# Nanobody swaps against a bacterial peroxiredoxin

The target is a bacterial thioredoxin-dependent peroxiredoxin.

Target sequence: MTGQLKNGDMFPNLVIPEVGGGTLRPANDLNGKYRVILIYRGHWCPFCNEQIAAFAQAADALSEAEIDVMAFSVDDETASAAFAAKHHWPFPLGHSADVETIVERTGAYDMHHPSRGHFLETTGFILAPDGSIVNAVYSTRAIGRLVPGDVIRLIAFMRSLSK

Starting nanobody, numbered sequentially rather than by an antibody scheme: EVQLVESGGRLVRTGGSLRLSCAASGFIDSIALVGWFRQAPGKEREVVAAIYPRTGTATHASFVKGRFTISRDNAKNTVYLQMNSLKPEDTAVYYCAARRPGSYSYRNYFDYWGQGTQVTVSS

Predicted complex (target, then binder):
């Protein structure tokens, strides 16, 4: 059993269907940027809606800071597309993530819910440009998430140490 | 590459209707999202509506809700903006834009842009 990922670990090679067609490969093509990866519970979660809205609203600031963002959940393509449209999500969005694979490779918590089915609990990663983890957040429930202001400030600090 | 060509912009009277078209050509299977934007003189470009052609999921800006409708015709690789109950403040250059999947950076969320089509709403 692989445990949770630690700072310094290389982020695992994942392949997730992308809303609109194609695939997301979160560990690929960072192109010199830091990357935020948001694993959320589903479109039905109020806190997931708040997080996605906050990152969408911060998109210009994130772009100016050379930070890209992507998100995914177990939601199907139709639900994920509606979720992206609702929030004017300006980043890649994955759908139909395989819970067992994501748990095995990232250590994210999962939940079996009577009405919502099997899903991933809130999880977040910040990757350095080389694909290594510089910050990870694992939640067992809906709160304890990456937020845009913290991400921007942490990355600015990390960049200042590299100078 | 993807090319986008807008058409249908013209002068109309207040209260009138107009349909804009955005025809896509090239690698159209690489279009994940299509948006309509507008830019009035001296103002920033703003999103009007967007649609995922694959699912048909659409959203509209609050300032046009109930008056404008984005739609798609995948057989023609065309996205439309139906504009009803036009007001003078709708006067702008309207742009069609498309996003391809697989781009992970937000440098420009929409990768392809048309040349724009002028819509003028007179009193």

All structures and binding outcomes here are computed predictions, and none comes from an assay.

## Mutant 1: P101R

Binder P101, in CDR3, rests against target G21 and is swapped for arginine. By the score, the mutant is far inferior to the starting design, which remains the reference. It cannot be placed reliably on the target. Proline may hold this loop in a shape that a flexible arginine cannot maintain alone.

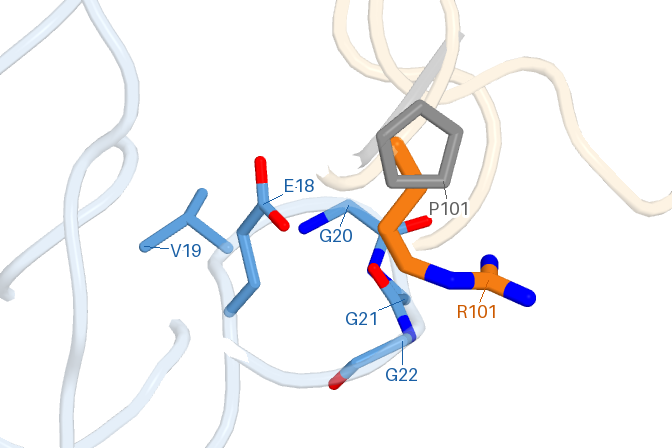
P101R beside target E18 to G22, with the old side chain gray, the new one orange and target residues blue. These views use one predicted model apiece and draw its polar contacts as dashes; some don't hold up in repeat predictions, and the text doesn't count them.

## Mutant 2: A32T, T59Q, R99S

Binder A32 (CDR1) touches target G20, T59 (CDR2) lies against target A85, and R99 (CDR3) grazes target E18, F91 and P92. Swapping all three proves far inferior by the score. No dependable complex emerges, so contacts cannot show which swap does the harm.

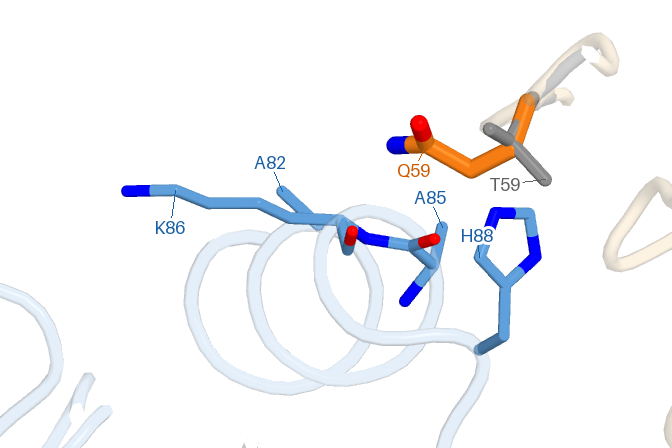
T59Q with target A82, A85, K86 and H88.

## Mutant 3: T57V

Binder T57, in CDR2, sits on the target's helical A81 and A82 and becomes valine. This mutant is superior by the score and becomes the reference, carrying V57 forward. Valine touches the same alanines. It replaces threonine's hydroxyl with a methyl at nearly the same size, which probably suits this nonpolar patch.

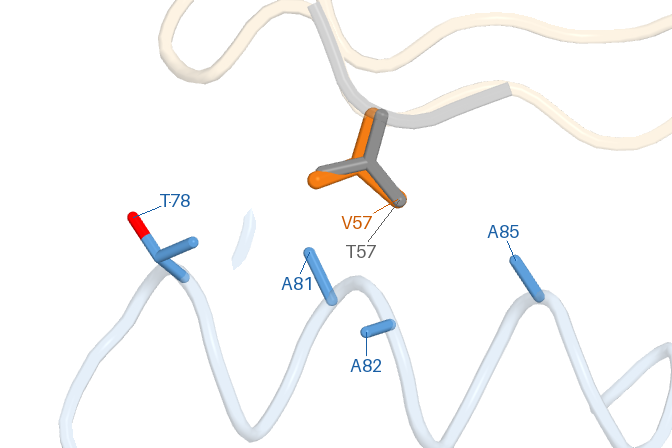
T57V with target T78, A81, A82 and A85.

## Mutant 4: I28T, L33E, P101R

Binder I28 and L33, in CDR1, make no lasting contact with the target, while P101 meets target G21. The score finds the triple swap far inferior, and the reference stands. The binding mode is uncertain. Besides removing the proline, the mutant makes two hydrophobic positions polar, which may disturb the nanobody's own packing.

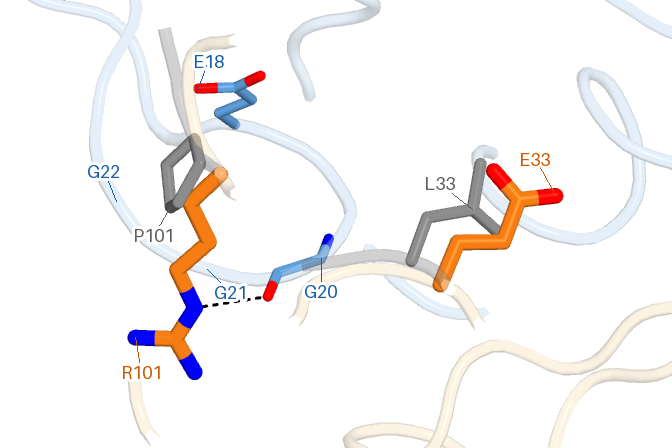
P101R and L33E with target E18, G20, G21 and G22.

## Mutant 5: P101R

Binder P101, against target G21, becomes arginine, this time as the only swap in the V57 reference. The result is far inferior by the score and is dropped. R101 lies along target G20 and G21, but that contact apparently fails to make up for losing the proline's restraint on the loop.

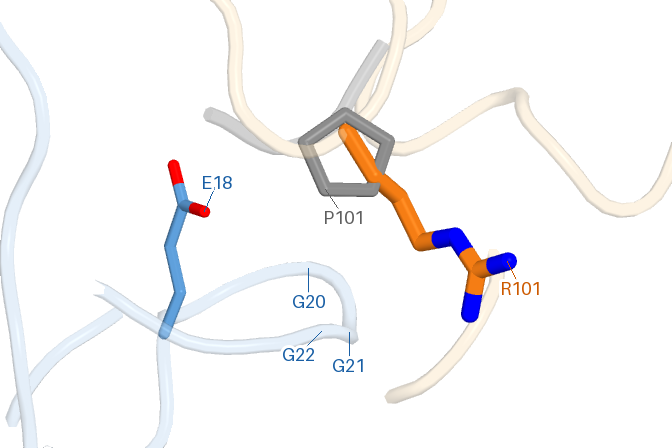
P101R with target E18, G20, G21 and G22.

## Mutant 6: T59N, R107D, Y109M

Binder T59 touches target A85. In CDR3, R107 has no regular partner and Y109 leans on target P90. By the score the combination is inferior, leaving the reference unchanged.

N59 stays against target A85 and hydrogen-bonds to its backbone and to target H88. D107 brushes target S63, and M109 still meets target P90. The new hydrogen bonds may not repay the cost of shedding water, or methionine may cover proline less well than an aromatic ring does; the effects cannot be separated.

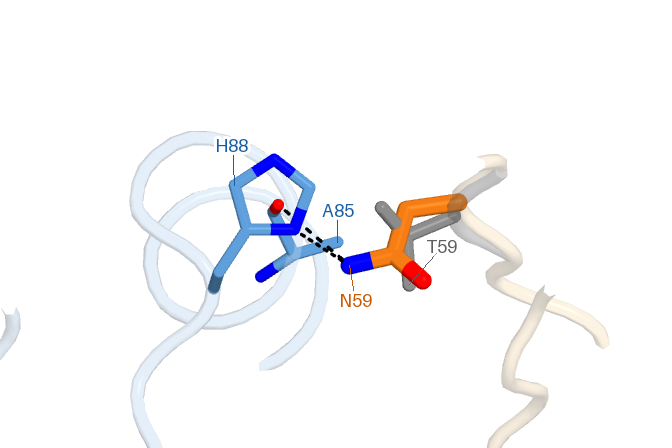
T59N with target A85 and H88.

## Mutant 7: A32L

Binder A32, against target G20, grows to leucine. The mutant comes out inferior by the score and is set aside. L32 reaches target E18, G20 and G21, but binder P101 loses target G21 and binder Y106 loses target P90. The larger side chain seems to displace CDR3 as that loop is currently built.

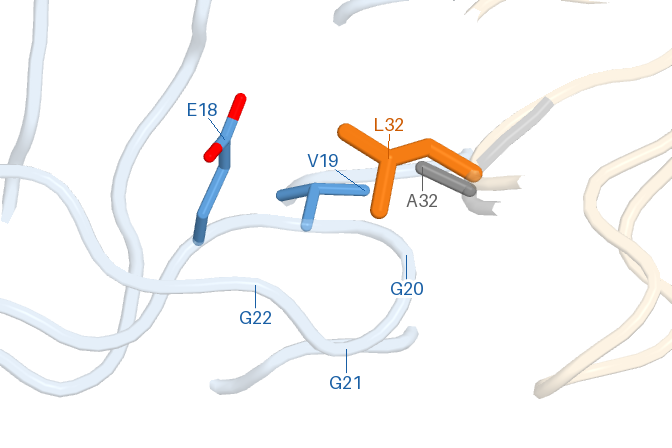
A32L with target E18 to G22.

## Mutant 8: A32L, R100P, P101R

Binder A32 and P101 touch target G20 and G21 respectively, while R100, in CDR3, has no persistent target contact. Together the swaps are far superior by the score. The mutant becomes the reference, keeping L32, P100 and R101 along with V57.

The nanobody shifts on the target. L32 rests on target G20, R101 hydrogen-bonds to the backbone of target G20 and G21, and P100 still has no regular partner. Binder Y52 and T55 gain contact with target G20, and T55 hydrogen-bonds to target E77. In exchange, Y52 leaves target A84, and binder R54 gives up both target G20 and its salt bridge to target E77.

A32L and P101R are each inferior alone, so their effect depends on context. Proline at 100 plausibly restores loop stiffness in a shape that accommodates leucine and points arginine at the glycines' exposed backbone. R100P is not tested alone, however, so the credit belongs to the combination.

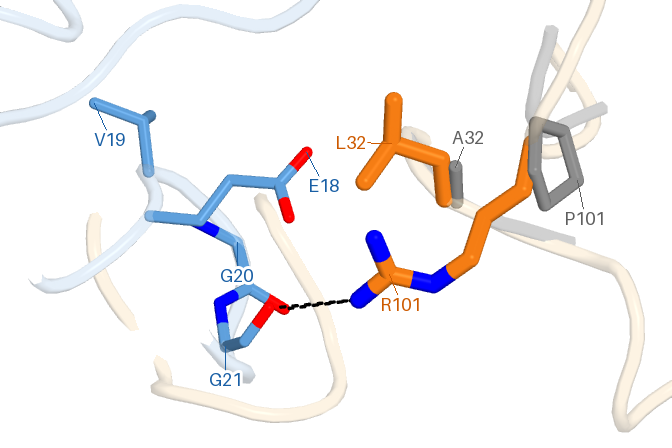
P101R and A32L with target E18, V19, G20 and G21.

## Mutant 9: V57A, Y106N, Y109H

Binder V57 now lies against target E77. In CDR3, Y106 covers target A56, Q57 and H88, while Y109 spans target H88, W89 and P90 and hydrogen-bonds to the W89 backbone. Shrinking all three is far inferior by the score, and the reference holds. No convincing placement is found. Lost packing surface is a likely cause, though no single swap can be blamed.

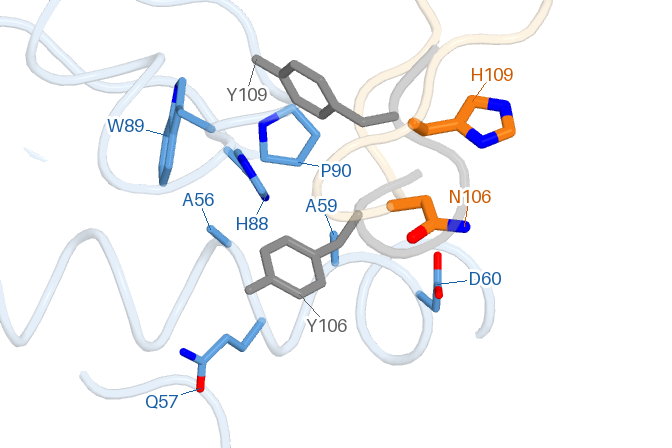
Y106N and Y109H with target A56, Q57, A59, D60 and H88 to P90.

## Mutant 10: T55H, V57T, Y106N

Binder T55, in CDR2, touches target G20 and hydrogen-bonds to target E77, which V57 also contacts. Y106 sits over target A56, Q57 and H88. The score puts this mutant far inferior to the reference, and its position on the target is unresolved. Histidine may be too bulky at 55, threonine undoes the earlier valine swap, and asparagine removes an aromatic ring; any could contribute.

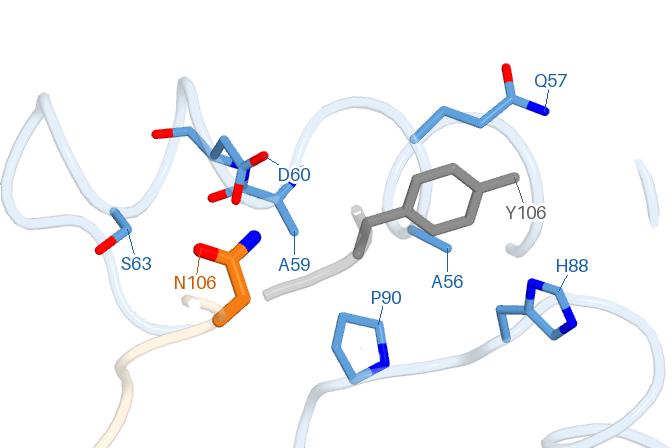
Y106N with target A56, Q57, A59, D60, S63, H88 and P90.

## Mutant 11: L32R, Y52W, R99D

Binder L32 meets target G20, and Y52, in CDR2, bridges target V19, G20 and A81. R99 lies against target P90 and hydrogen-bonds to its backbone. Far inferior by the score, these swaps are not kept. Without a trustworthy complex, the reasons are conjecture: arginine and tryptophan may crowd the glycine loop, and an aspartate side chain cannot donate arginine's hydrogen bond.

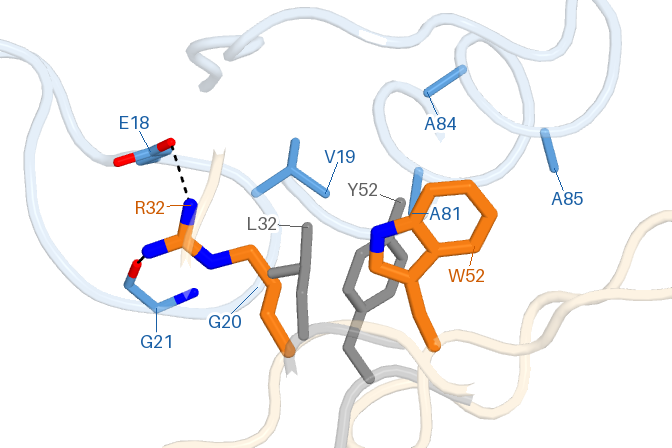
Y52W and L32R with target E18 to G21, A81, A84 and A85.

## Mutant 12: T59S

Binder T59, nestled against target A81, A82 and A85, becomes serine. By the score, the mutant is far inferior to the reference. Its contacts cannot be assigned reliably. Serine keeps the hydroxyl and lacks only a methyl, which suggests that threonine's branched shape matters on this alanine-rich helix.

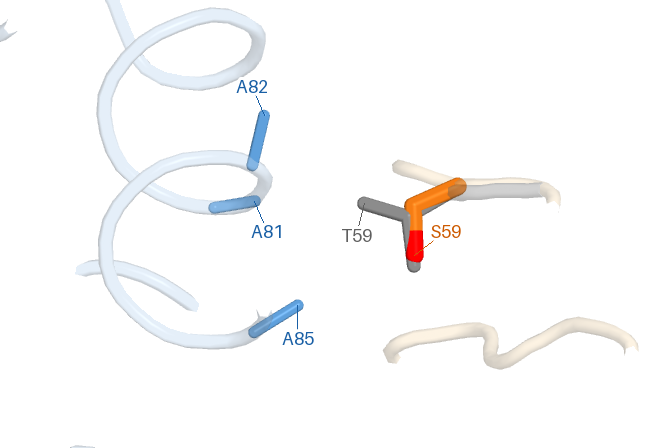
T59S with target A81, A82 and A85.

## Mutant 13: R101H

Binder R101, hydrogen-bonded to the backbone of target G20 and G21, becomes histidine. The swap is far inferior by the score, so arginine stays. The prediction settles on no clear arrangement. Histidine is shorter and has fewer hydrogen-bond donors, so it probably cannot engage both glycines.

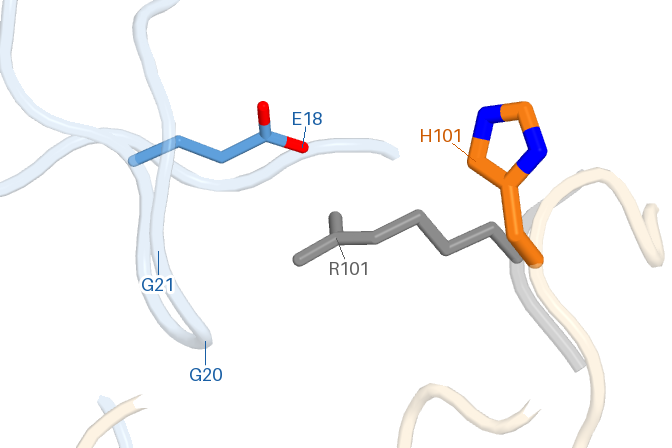
R101H with target E18, G20 and G21.

## Mutant 14: V57Y

Binder V57, in contact with target E77, is swapped for tyrosine. This is far inferior by the score, and valine is retained. No credible binding mode results. A large ring likely does not fit where CDR2 lies close to the target helix.

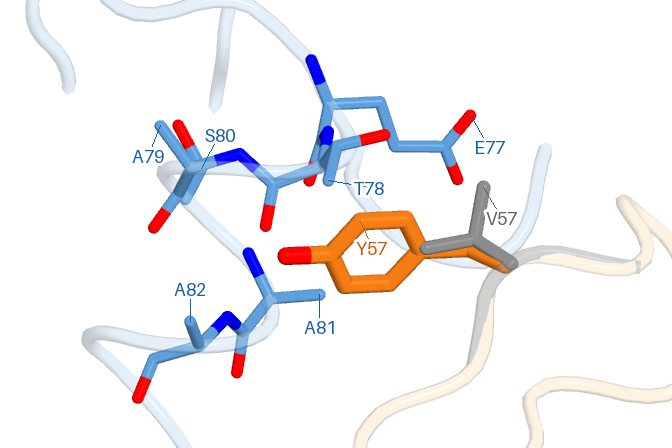
V57Y with target E77 to A82.

## Mutant 15: Y106F

Binder Y106, over target A56, Q57 and H88, loses its hydroxyl to become phenylalanine. The mutant is about level by the score, and the reference keeps tyrosine. F106 touches the same residues, suggesting that the ring does the work here.

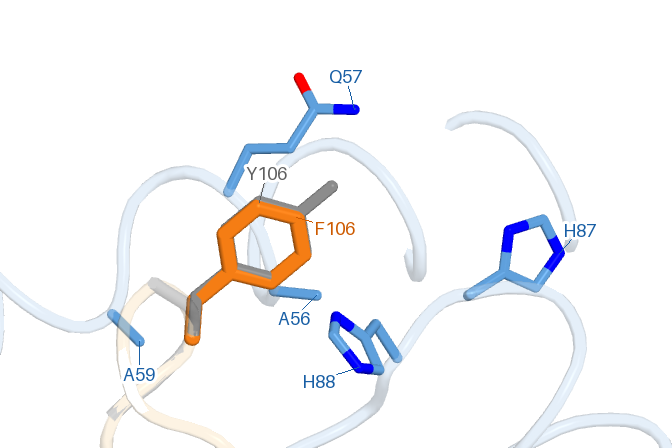
Y106F with target A56, Q57, A59, H87 and H88.

## Final design

The best design is mutant 8, which carries A32L, T57V, R100P and P101R. It is far superior to the start by the score, and its interface is predicted with confidence.

Final sequence: EVQLVESGGRLVRTGGSLRLSCAASGFIDSILLVGWFRQAPGKEREVVAAIYPRTGVATHASFVKGRFTISRDNAKNTVYLQMNSLKPEDTAVYYCAARPRGSYSYRNYFDYWGQGTQVTVSS

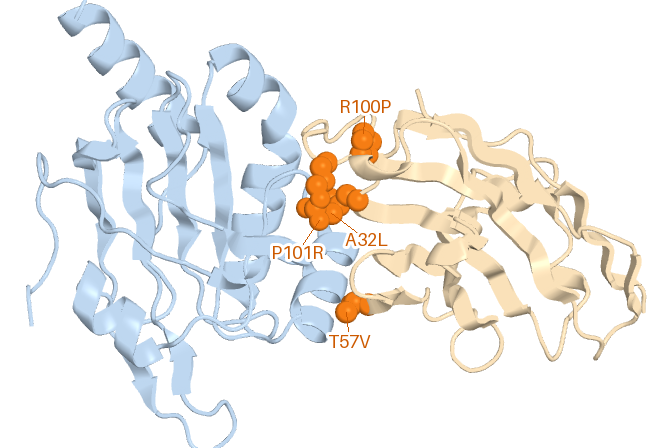
The whole final complex, with the target pale blue, the binder pale orange and side chains that differ from the start as orange spheres.

## What this target wants from a binder

At the target's V19 to G21 loop, the predictions favor a long hydrogen-bond donor, binder R101, introduced together with L32 and P100. Binder Y52 and T55 link that loop to the neighboring target helix, with T55 hydrogen-bonding to target E77, though neither is tested alone.

Along that helix, from target E77 to A85, they favor compact, branched side chains: valine at binder 57 and threonine at 59. Around target H88 to P92, the modelled interface rests on the rings of binder Y104, Y106 and Y109, plus hydrogen bonds from binder R99 and Y109 to the target backbone. Phenylalanine serves about as well at 106.

The predictions disfavor tyrosine at binder 57, serine at 59, histidine at 101, and either L32 or R101 introduced alone. Combinations that replace the tyrosine at 106 or 109 with a smaller side chain also fare poorly. Extra contacts at one position do not ensure stronger predicted binding, because the loops appear to need to fit the target together.